# Substitutions in a minibinder against an Araneidae AD domain-containing protein

The starting design is a 72-residue minibinder that has no reliably predicted position on its target, an AD domain-containing protein from the spider family Araneidae. The target sequence shown may be a single domain of that protein. All structures and binding outcomes here come from computation, and none from experiment.

Target: MDTNFDVTLKYVAHLLKYVQVSTHSEMIYEGWLKDIDPLSGNLLLVNFEDSDSKSEPVILVQGHDCESVEVLREDETMKNSIQYFFNKEGLERLKSSTKAVIEYKKRLLSWLEQNRLEIEESEDKIIVCNSVTIHPPYTIEDCISNNGRVLVMTKNLISSMPATSEEAADSD

Starting design: SERRFRLQIPDELFEENALWKRILRFLRENFSSSEFSVETELIRQASSPDRRYVTVTFTLTPKALEEVLKIV

Predicted structure:
């Protein structure tokens, strides 16, 4: 009497929770339950290492092999991570740790100091004149402020920064 | 950016498993060879040394993964 639809009804409450799946073939899987296919009963599990969700495979457990699904833990913040893992528009959001962005940030900080602006770094953000916040990857479109005049000034200053440094070796 | 999609199949059932072959056929019919690859690896688990599994891993573009998820 256990159809694929019945498996879906049984475990729908486990969606987006960290589960252990036991199988009739005696394999055991762990992961965040991303989806259950109501036709096949197949389960999709995703796993994340801390900040690198792209390196972990999506695991498919065949529905006919699924014996039980037990919730091990819940974490509401993981729902967002799962969404980003599969969201095409959000997949390229973390650019603060690439080497190119790190080098650009260094040049930007040096340029702003050269122009004698008050600068503070908070996590991966740059705060200018206690007013403008510059988010990774630190383009003029990543500047946010409630003070429109300081915002325009900051954007103009960034736009006036010298092109790729002539003293730095050209990679090509 | 590339994505991974994985199935683990007991070694004794690998030859008769149709699902990964259906996924591979789907990929060959709908995507160019530069948009996906497949690797298989025989794995022995430390906790159950007598048990062997074949891990089938597809490396896919995000679009290919999206389409595969519709057929599994």
């Amino acid at each position: 009497m256990d159809t694929n639809f019945d498996v879906t009804l049984k475990y729908v409450a486990h969606l987006l929770k960290y589960v252990q799946v036991s199988t009739h073939s005696e394999m055991i899987y762990e992961g965040w339950l991303k989806d259950i296919d109501p036709l096949s009963g197949n389960l999709l599990l995703v796993n994340f290492e801390d900040s690198d969700s792209k390196s972990e495979p999506v695991i498919l457990v065949q529905g006919h092999d699924c014996e039980s699904v037990e919730v091990l833990r819940e974490d509401e913040t993981m729902k967002n991570s799962i969404q980003y893992f599969f969201n095409k528009e959000g997949l390229e959001r973390l650019k603060s740790s690439t080497k190119a962005v790190i080098e650009y940030k260094k040049r930007l900080l040096s340029w702003l100091e050269q122009n004698r602006l008050e600068i503070e770094e908070s996590e991966d953000k740059i705060i200018v004149c206690n007013s403008v916040t510059i988010h990774p990857p630190y383009t003029i479109e990543d500047c946010i402020s409630n003070n429109g005049r300081v915002l325009v000034m900051t954007k103009n200053l960034i736009s006036s920064m010298p092109a790729t440094s002539e003293e730095a070796a050209d990679s090509d | 950016s590339e994505r991974r999609f994985r199935l683990q199949i007991p070694d004794e059932l690998f030859e008769e498993n149709a699902l990964w072959k259906r996924i591979l056929r789907f990929l060959r019919e709908n995507f160019s060879s530069s948009e996906f690859s497949v690797e298989t690896e025989l794995i022995r688990q430390a906790s159950s040394p007598d048990r062997r599994y074949v891990t089938v891993t597809f490396t896919l573009t995000p679009k290919a993964l999206e389409e595969v998820l519709k057929i599994v």

Each mutant is built on the baseline, meaning the best design so far, and compared with it. Substitutions always refer to the binder.

Mutant 1. F5Y adds a hydroxyl to a ring in the binder's first strand, and V72W puts a bulky indole on its last residue. Neither original residue has a defined partner, since the baseline has no settled placement. The pair weakens predicted binding to the target. The mutant cannot be placed reliably either, so no contact explains the decline, and both substitutions are dropped.

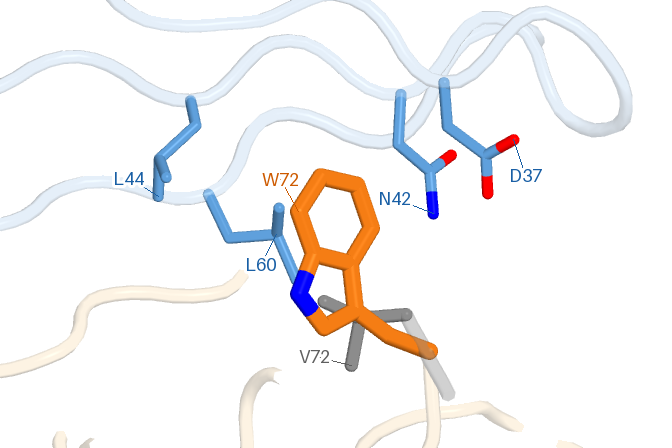
V72W near target residues D37, N42, L44 and L60, with the old side chain in gray, the new one in orange and the target in blue. In every panel, a dashed line is a polar contact in that particular model; the description keeps to bonds found in a majority of the models.

Mutant 2. R3Y exchanges a positive charge in the first strand for an aromatic ring, and S33E adds a negative charge to a loop, both at sites without known target contacts. When they are introduced into the baseline, modelled binding is weakened. The placement remains uncertain and offers no structural reason. The starting design stays the baseline.

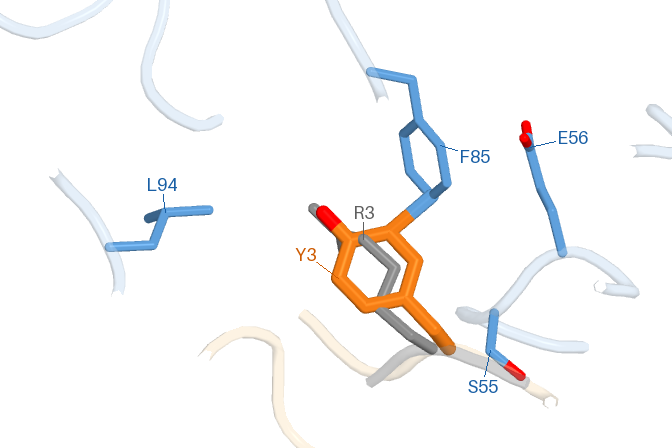
R3Y with target residues S55, E56, F85 and L94, the old binder overlaid on the new pose.

Mutant 3. R3N and L7M both alter the first strand, again with no established contacts to lose. One substitutes a short, neutral amide for arginine, and the other a flexible, unbranched chain for leucine. The prediction for this pair is that binding is down. No dependable interface emerges to show why, and neither substitution is kept.

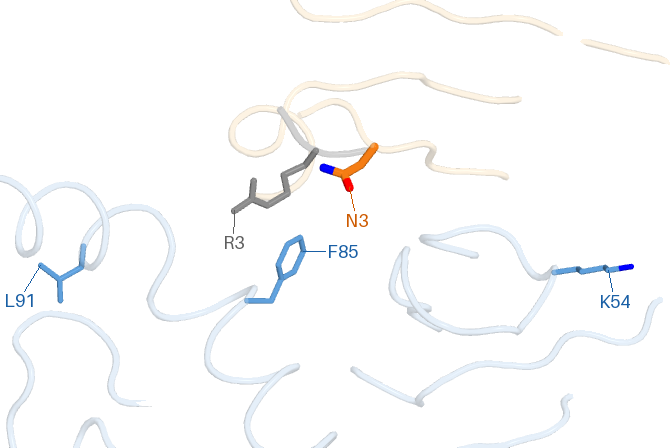
R3N with target residues K54, F85 and L91.

Mutant 4. L19M lies in the binder's second helix, and E66F replaces an acidic side chain in its third helix with an aromatic one. Neither L19 nor E66 has an assignable partner. Together the substitutions strengthen predicted binding, and the binder now takes up a defined position. M19 rests against target L60, while F66 meets the helical target residues F85 and F86. A phenyl ring probably suits those two nonpolar rings better than a carboxylate, which is costly to strip of water, although the gain cannot be divided between the substitutions. This mutant becomes the baseline.

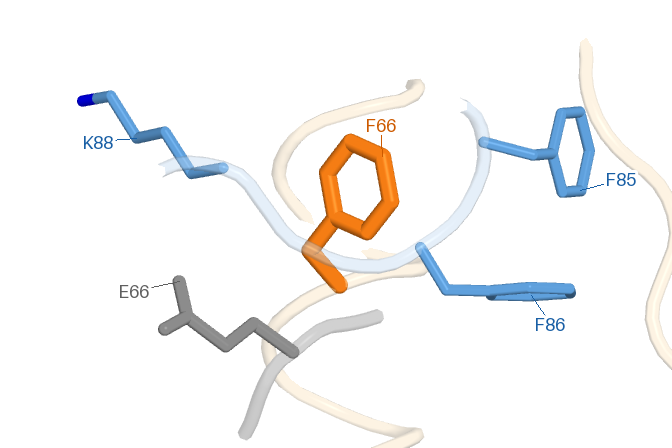
E66F with target residues F85, F86 and K88.

Mutant 5. N17Q lengthens a loop residue that hydrogen-bonds to target Q62. L65S puts a small polar group in the third helix, where leucine grazes target V58. With these in the baseline, computed binding is greatly weakened, and the defined placement is lost. The longer amide may misalign the hydrogen bond, or serine may remove useful nonpolar surface beside F66. Both are discarded.

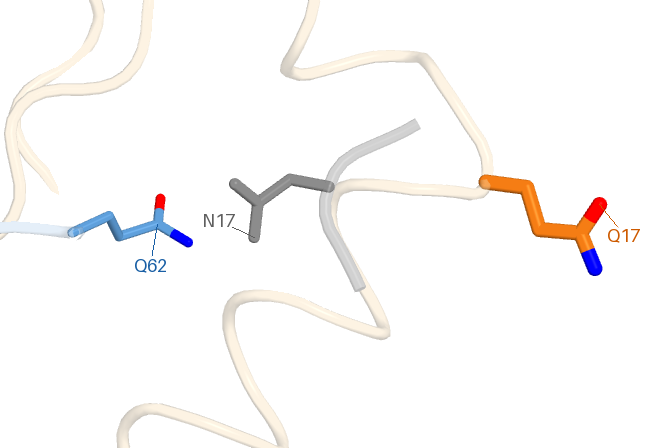
N17Q with target residue Q62, the mutant overlaid on the baseline pose.

Mutant 6. L65F enlarges the side chain that brushes target V58. V72K places a charge on the terminal residue, whose valine lies against target L60 and whose backbone hydrogen-bonds to target N42. In the model, binding is sharply down, and the binder has no reliable position. Lysine is plausibly a poor neighbor for L60, but this pairing cannot reveal what F65 does alone. The baseline is unchanged.

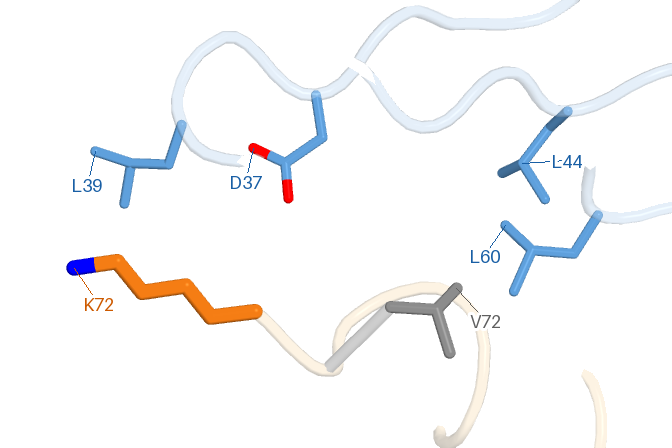
V72K with target residues D37, L39, L44 and L60, the mutant overlaid on the baseline pose.

Mutant 7. E2M removes a charge from the N-terminal loop, where E2 lightly contacts target S55. P10L replaces a first-strand proline that just reaches target S25. The two greatly weaken predicted binding and leave the placement uncertain. Such marginal contacts do not account for so large an effect. Proline restricts the backbone, so its loss may loosen the local structure, but that is conjecture. Neither substitution is carried forward.

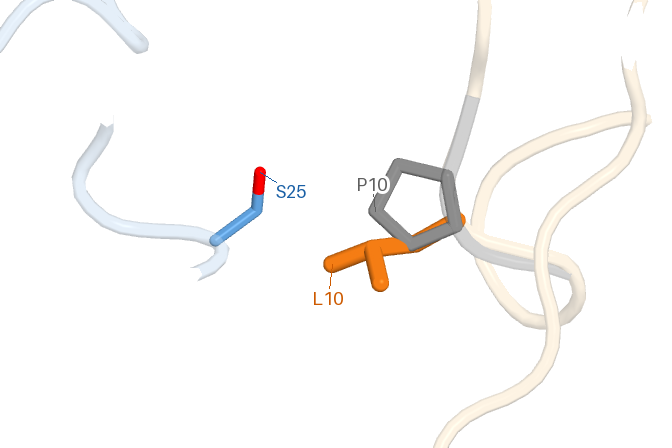
P10L with target residue S25, the mutant overlaid on the baseline pose.

Mutant 8. Y53F removes the hydroxyl from a third-strand tyrosine that hydrogen-bonds to the backbone of target S25 and leans on target M27. V72L adds one carbon to the valine that contacts target L60 and N42. When both enter the baseline, expected binding is much weakened, and no trustworthy pose remains. Phenylalanine cannot make the tyrosine's hydrogen bond, and leucine branches differently from valine, so either conservative change could spoil the fit. Both are set aside.

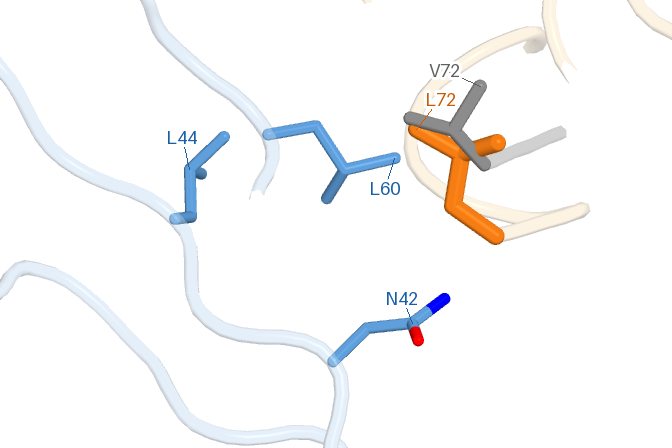
V72L with target residues N42, L44 and L60.

Mutant 9. N17A removes the amide that bonds to target Q62, and Y53W substitutes a larger ring for the tyrosine that engages target S25 and M27. Here predicted binding is far down, again without a settled position. Alanine has no side-chain hydrogen bond to offer, and tryptophan holds its donor in a different place from tyrosine. Together with mutants 5 and 8, this suggests that polar geometry matters at these sites, though neither is tested alone. The baseline remains mutant 4.

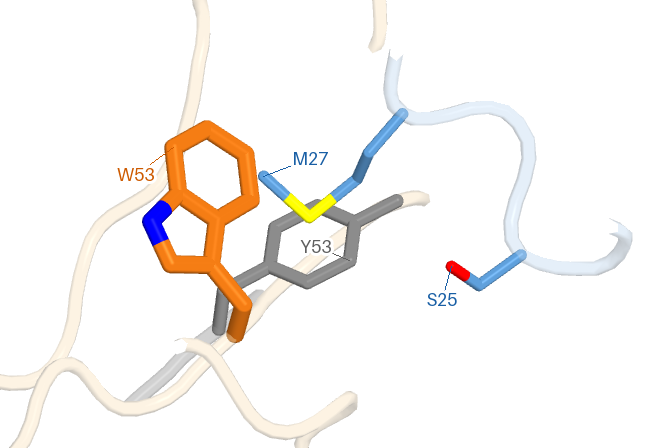
Y53W with target residues S25 and M27, the mutant overlaid on the baseline pose.

Mutant 10. Q8D shortens and charges a first-strand residue that touches target M27 and hydrogen-bonds to target Y29. M19W enlarges the helical side chain lying against target L60. The combination strengthens modelled binding. D8 keeps the bond to Y29 but gives up the M27 contact in this structure, and W19 lies against target N42 and Q62 instead of L60. A carboxylate is a good acceptor for a tyrosine hydroxyl, and an indole offers a broad face to amide side chains, so either may contribute. Both pass into the new baseline.

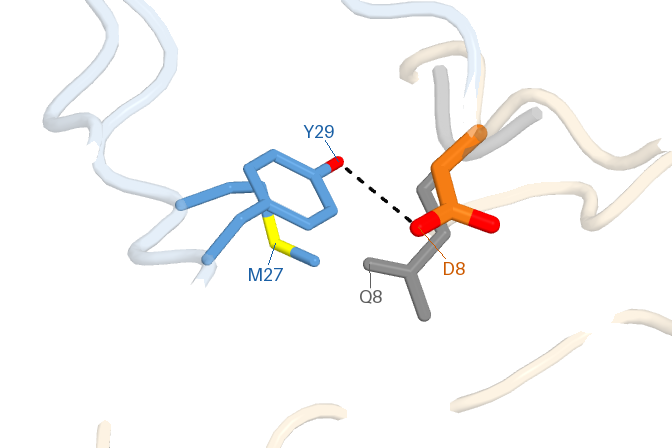
Q8D with target residues M27 and Y29.

Mutant 11. D8M replaces the hydrogen-bonding partner of target Y29 with a nonpolar chain. F66Y adds a hydroxyl to the ring that, in this baseline, contacts target F86 and E89. With the pair introduced, predicted binding is severely weakened and the pose becomes unreliable. Glutamine and aspartate both bond to Y29 from position 8, so methionine's poor ability to do so is a likely cause. A hydroxyl crowded against the target helix could also be responsible. Neither is retained.

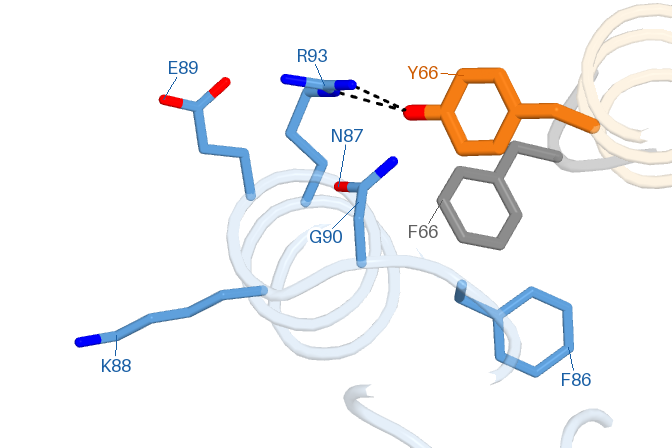
F66Y with target residues F86, K88, E89 and R93 among its neighbors.

Mutant 12. S1D, F5Y, R6A and L65G are made together. S1 has no persistent partner, F5 sits against target L44, V58 and L60, and L65 skims target V58 and F86. R6 covers target P57 and forms backbone-to-backbone hydrogen bonds with V58 and L60, pairing the binder's first strand with a target strand. For this set, computed binding is steeply down, with no dependable placement. Tyrosine may bring a hydroxyl into a nonpolar patch, alanine offers P57 little cover, and glycine tends to destabilize helices. These possibilities cannot be separated, and all four substitutions are dropped.

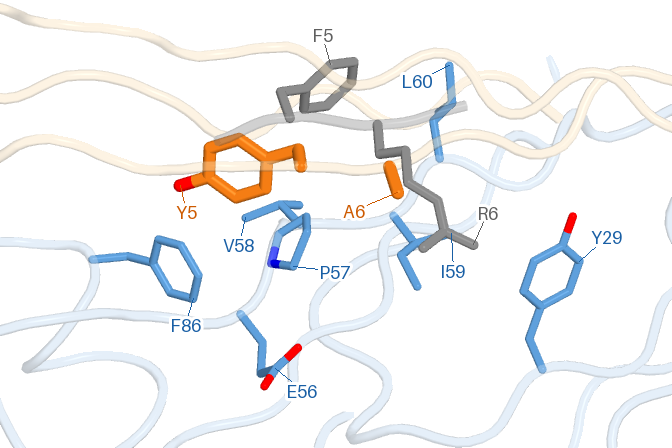
R6A and F5Y with target residues including P57, V58, L60 and F86, the mutant overlaid on the baseline pose.

Mutant 13. E2R, R4H, R6S and V72L alter both ends of the binder. E2 now makes no lasting contact, while R4 and R6 both lie against target P57 and take part in the strand pairing. V72 touches target L44 and L60, and its backbone bonds to target S40 and N42. The set greatly weakens predicted binding, and the defined pose disappears. Histidine and serine can still form backbone bonds, so the loss may reflect the missing long arginine chains around P57. V72L, shared with mutant 8, is also a candidate. The baseline stays as it is.

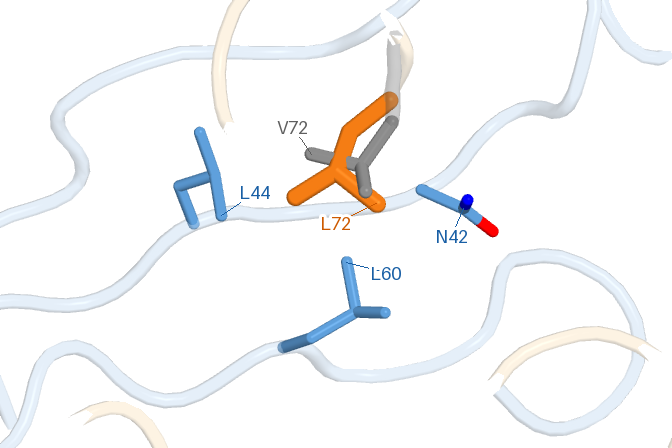
V72L with target residues N42, L44 and L60, the mutant overlaid on the baseline pose.

Mutant 14. E39R reverses a charge in the second strand, and A46P places proline in a loop. Neither original residue contacts the target consistently. When they are added to the baseline, modelled binding is improved. The new residues make no consistent contact either, and F66 loses its contact with target F86, so the interface does not explain the gain. A stiffer loop or a more favorable overall charge might help indirectly. This mutant becomes the baseline.

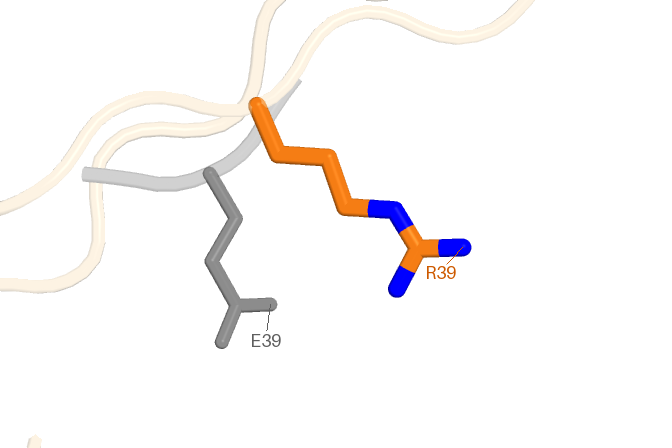
E39R, with no target residue close enough to be drawn.

Mutant 15. R3F and F5L change the first strand, where R3 has no regular partner and F5 contacts target L44, V58 and L60. S47K alters a loop residue that grazes target E26, and L65F enlarges the one that brushes target V58. The prediction for the four is that binding is up. F3 lies against target K54 and F85, L5 retains only V58, and K47 has no stable contact. F65 reaches V58 and F86, F66 regains F86, and W19 adds target S40. The gain probably reflects fuller aromatic coverage of F85 and F86, though no substitution is isolated. L65F also appears in mutant 6, which suggests that the loss there comes from V72K, or that F65 needs room freed by the smaller L5. All four are kept.

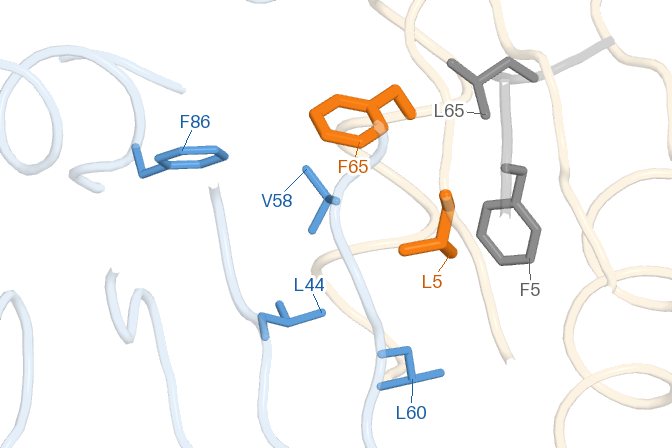
F5L and L65F with target residues L44, V58, L60 and F86.

Mutant 15 is the best design overall, with a confidently modelled interface and predicted binding far better than at the start. It carries R3F, F5L, Q8D, L19W (by way of methionine), E39R, A46P, S47K, L65F and E66F.

Final design: SEFRLRLDIPDELFEENAWWKRILRFLRENFSSSEFSVRTELIRQPKSPDRRYVTVTFTLTPKAFFEVLKIV

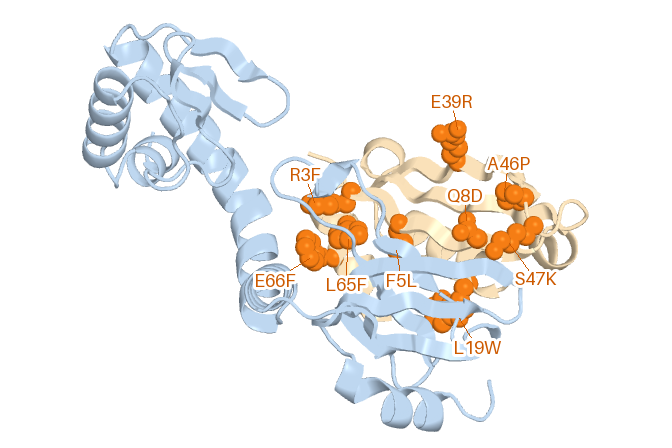
The whole final complex, with the target in pale blue, the binder in pale orange and the side chains that differ from the start as orange spheres.

The predictions favor a binder that pairs a strand with target V58 and L60 and covers the nonpolar surface beside it. Binder R4 and R6 supply the backbone bonds and lay long side chains against P57. Phenylalanines at binder positions 3, 65 and 66 cover target F85 and F86, while the aliphatic L5, L7, L69 and V72 meet the patch that includes target L44, V58 and L60.

Around this core, the models favor well-placed polar groups: binder D8 for target Y29, N17 for Q62, Y53 for the S25 backbone, and S48 and R51 for E26, the last through a salt bridge. A broad ring at binder position 19 suits target S40, N42 and Q62.

Because every mutant combines substitutions, the cautions are provisional. The predictions argue against tyrosine at binder positions 5 and 66, serine or glycine at 65, anything larger than valine at 72, shortening R4 or R6, and disturbing the hydrogen bonds made from positions 8, 17 and 53.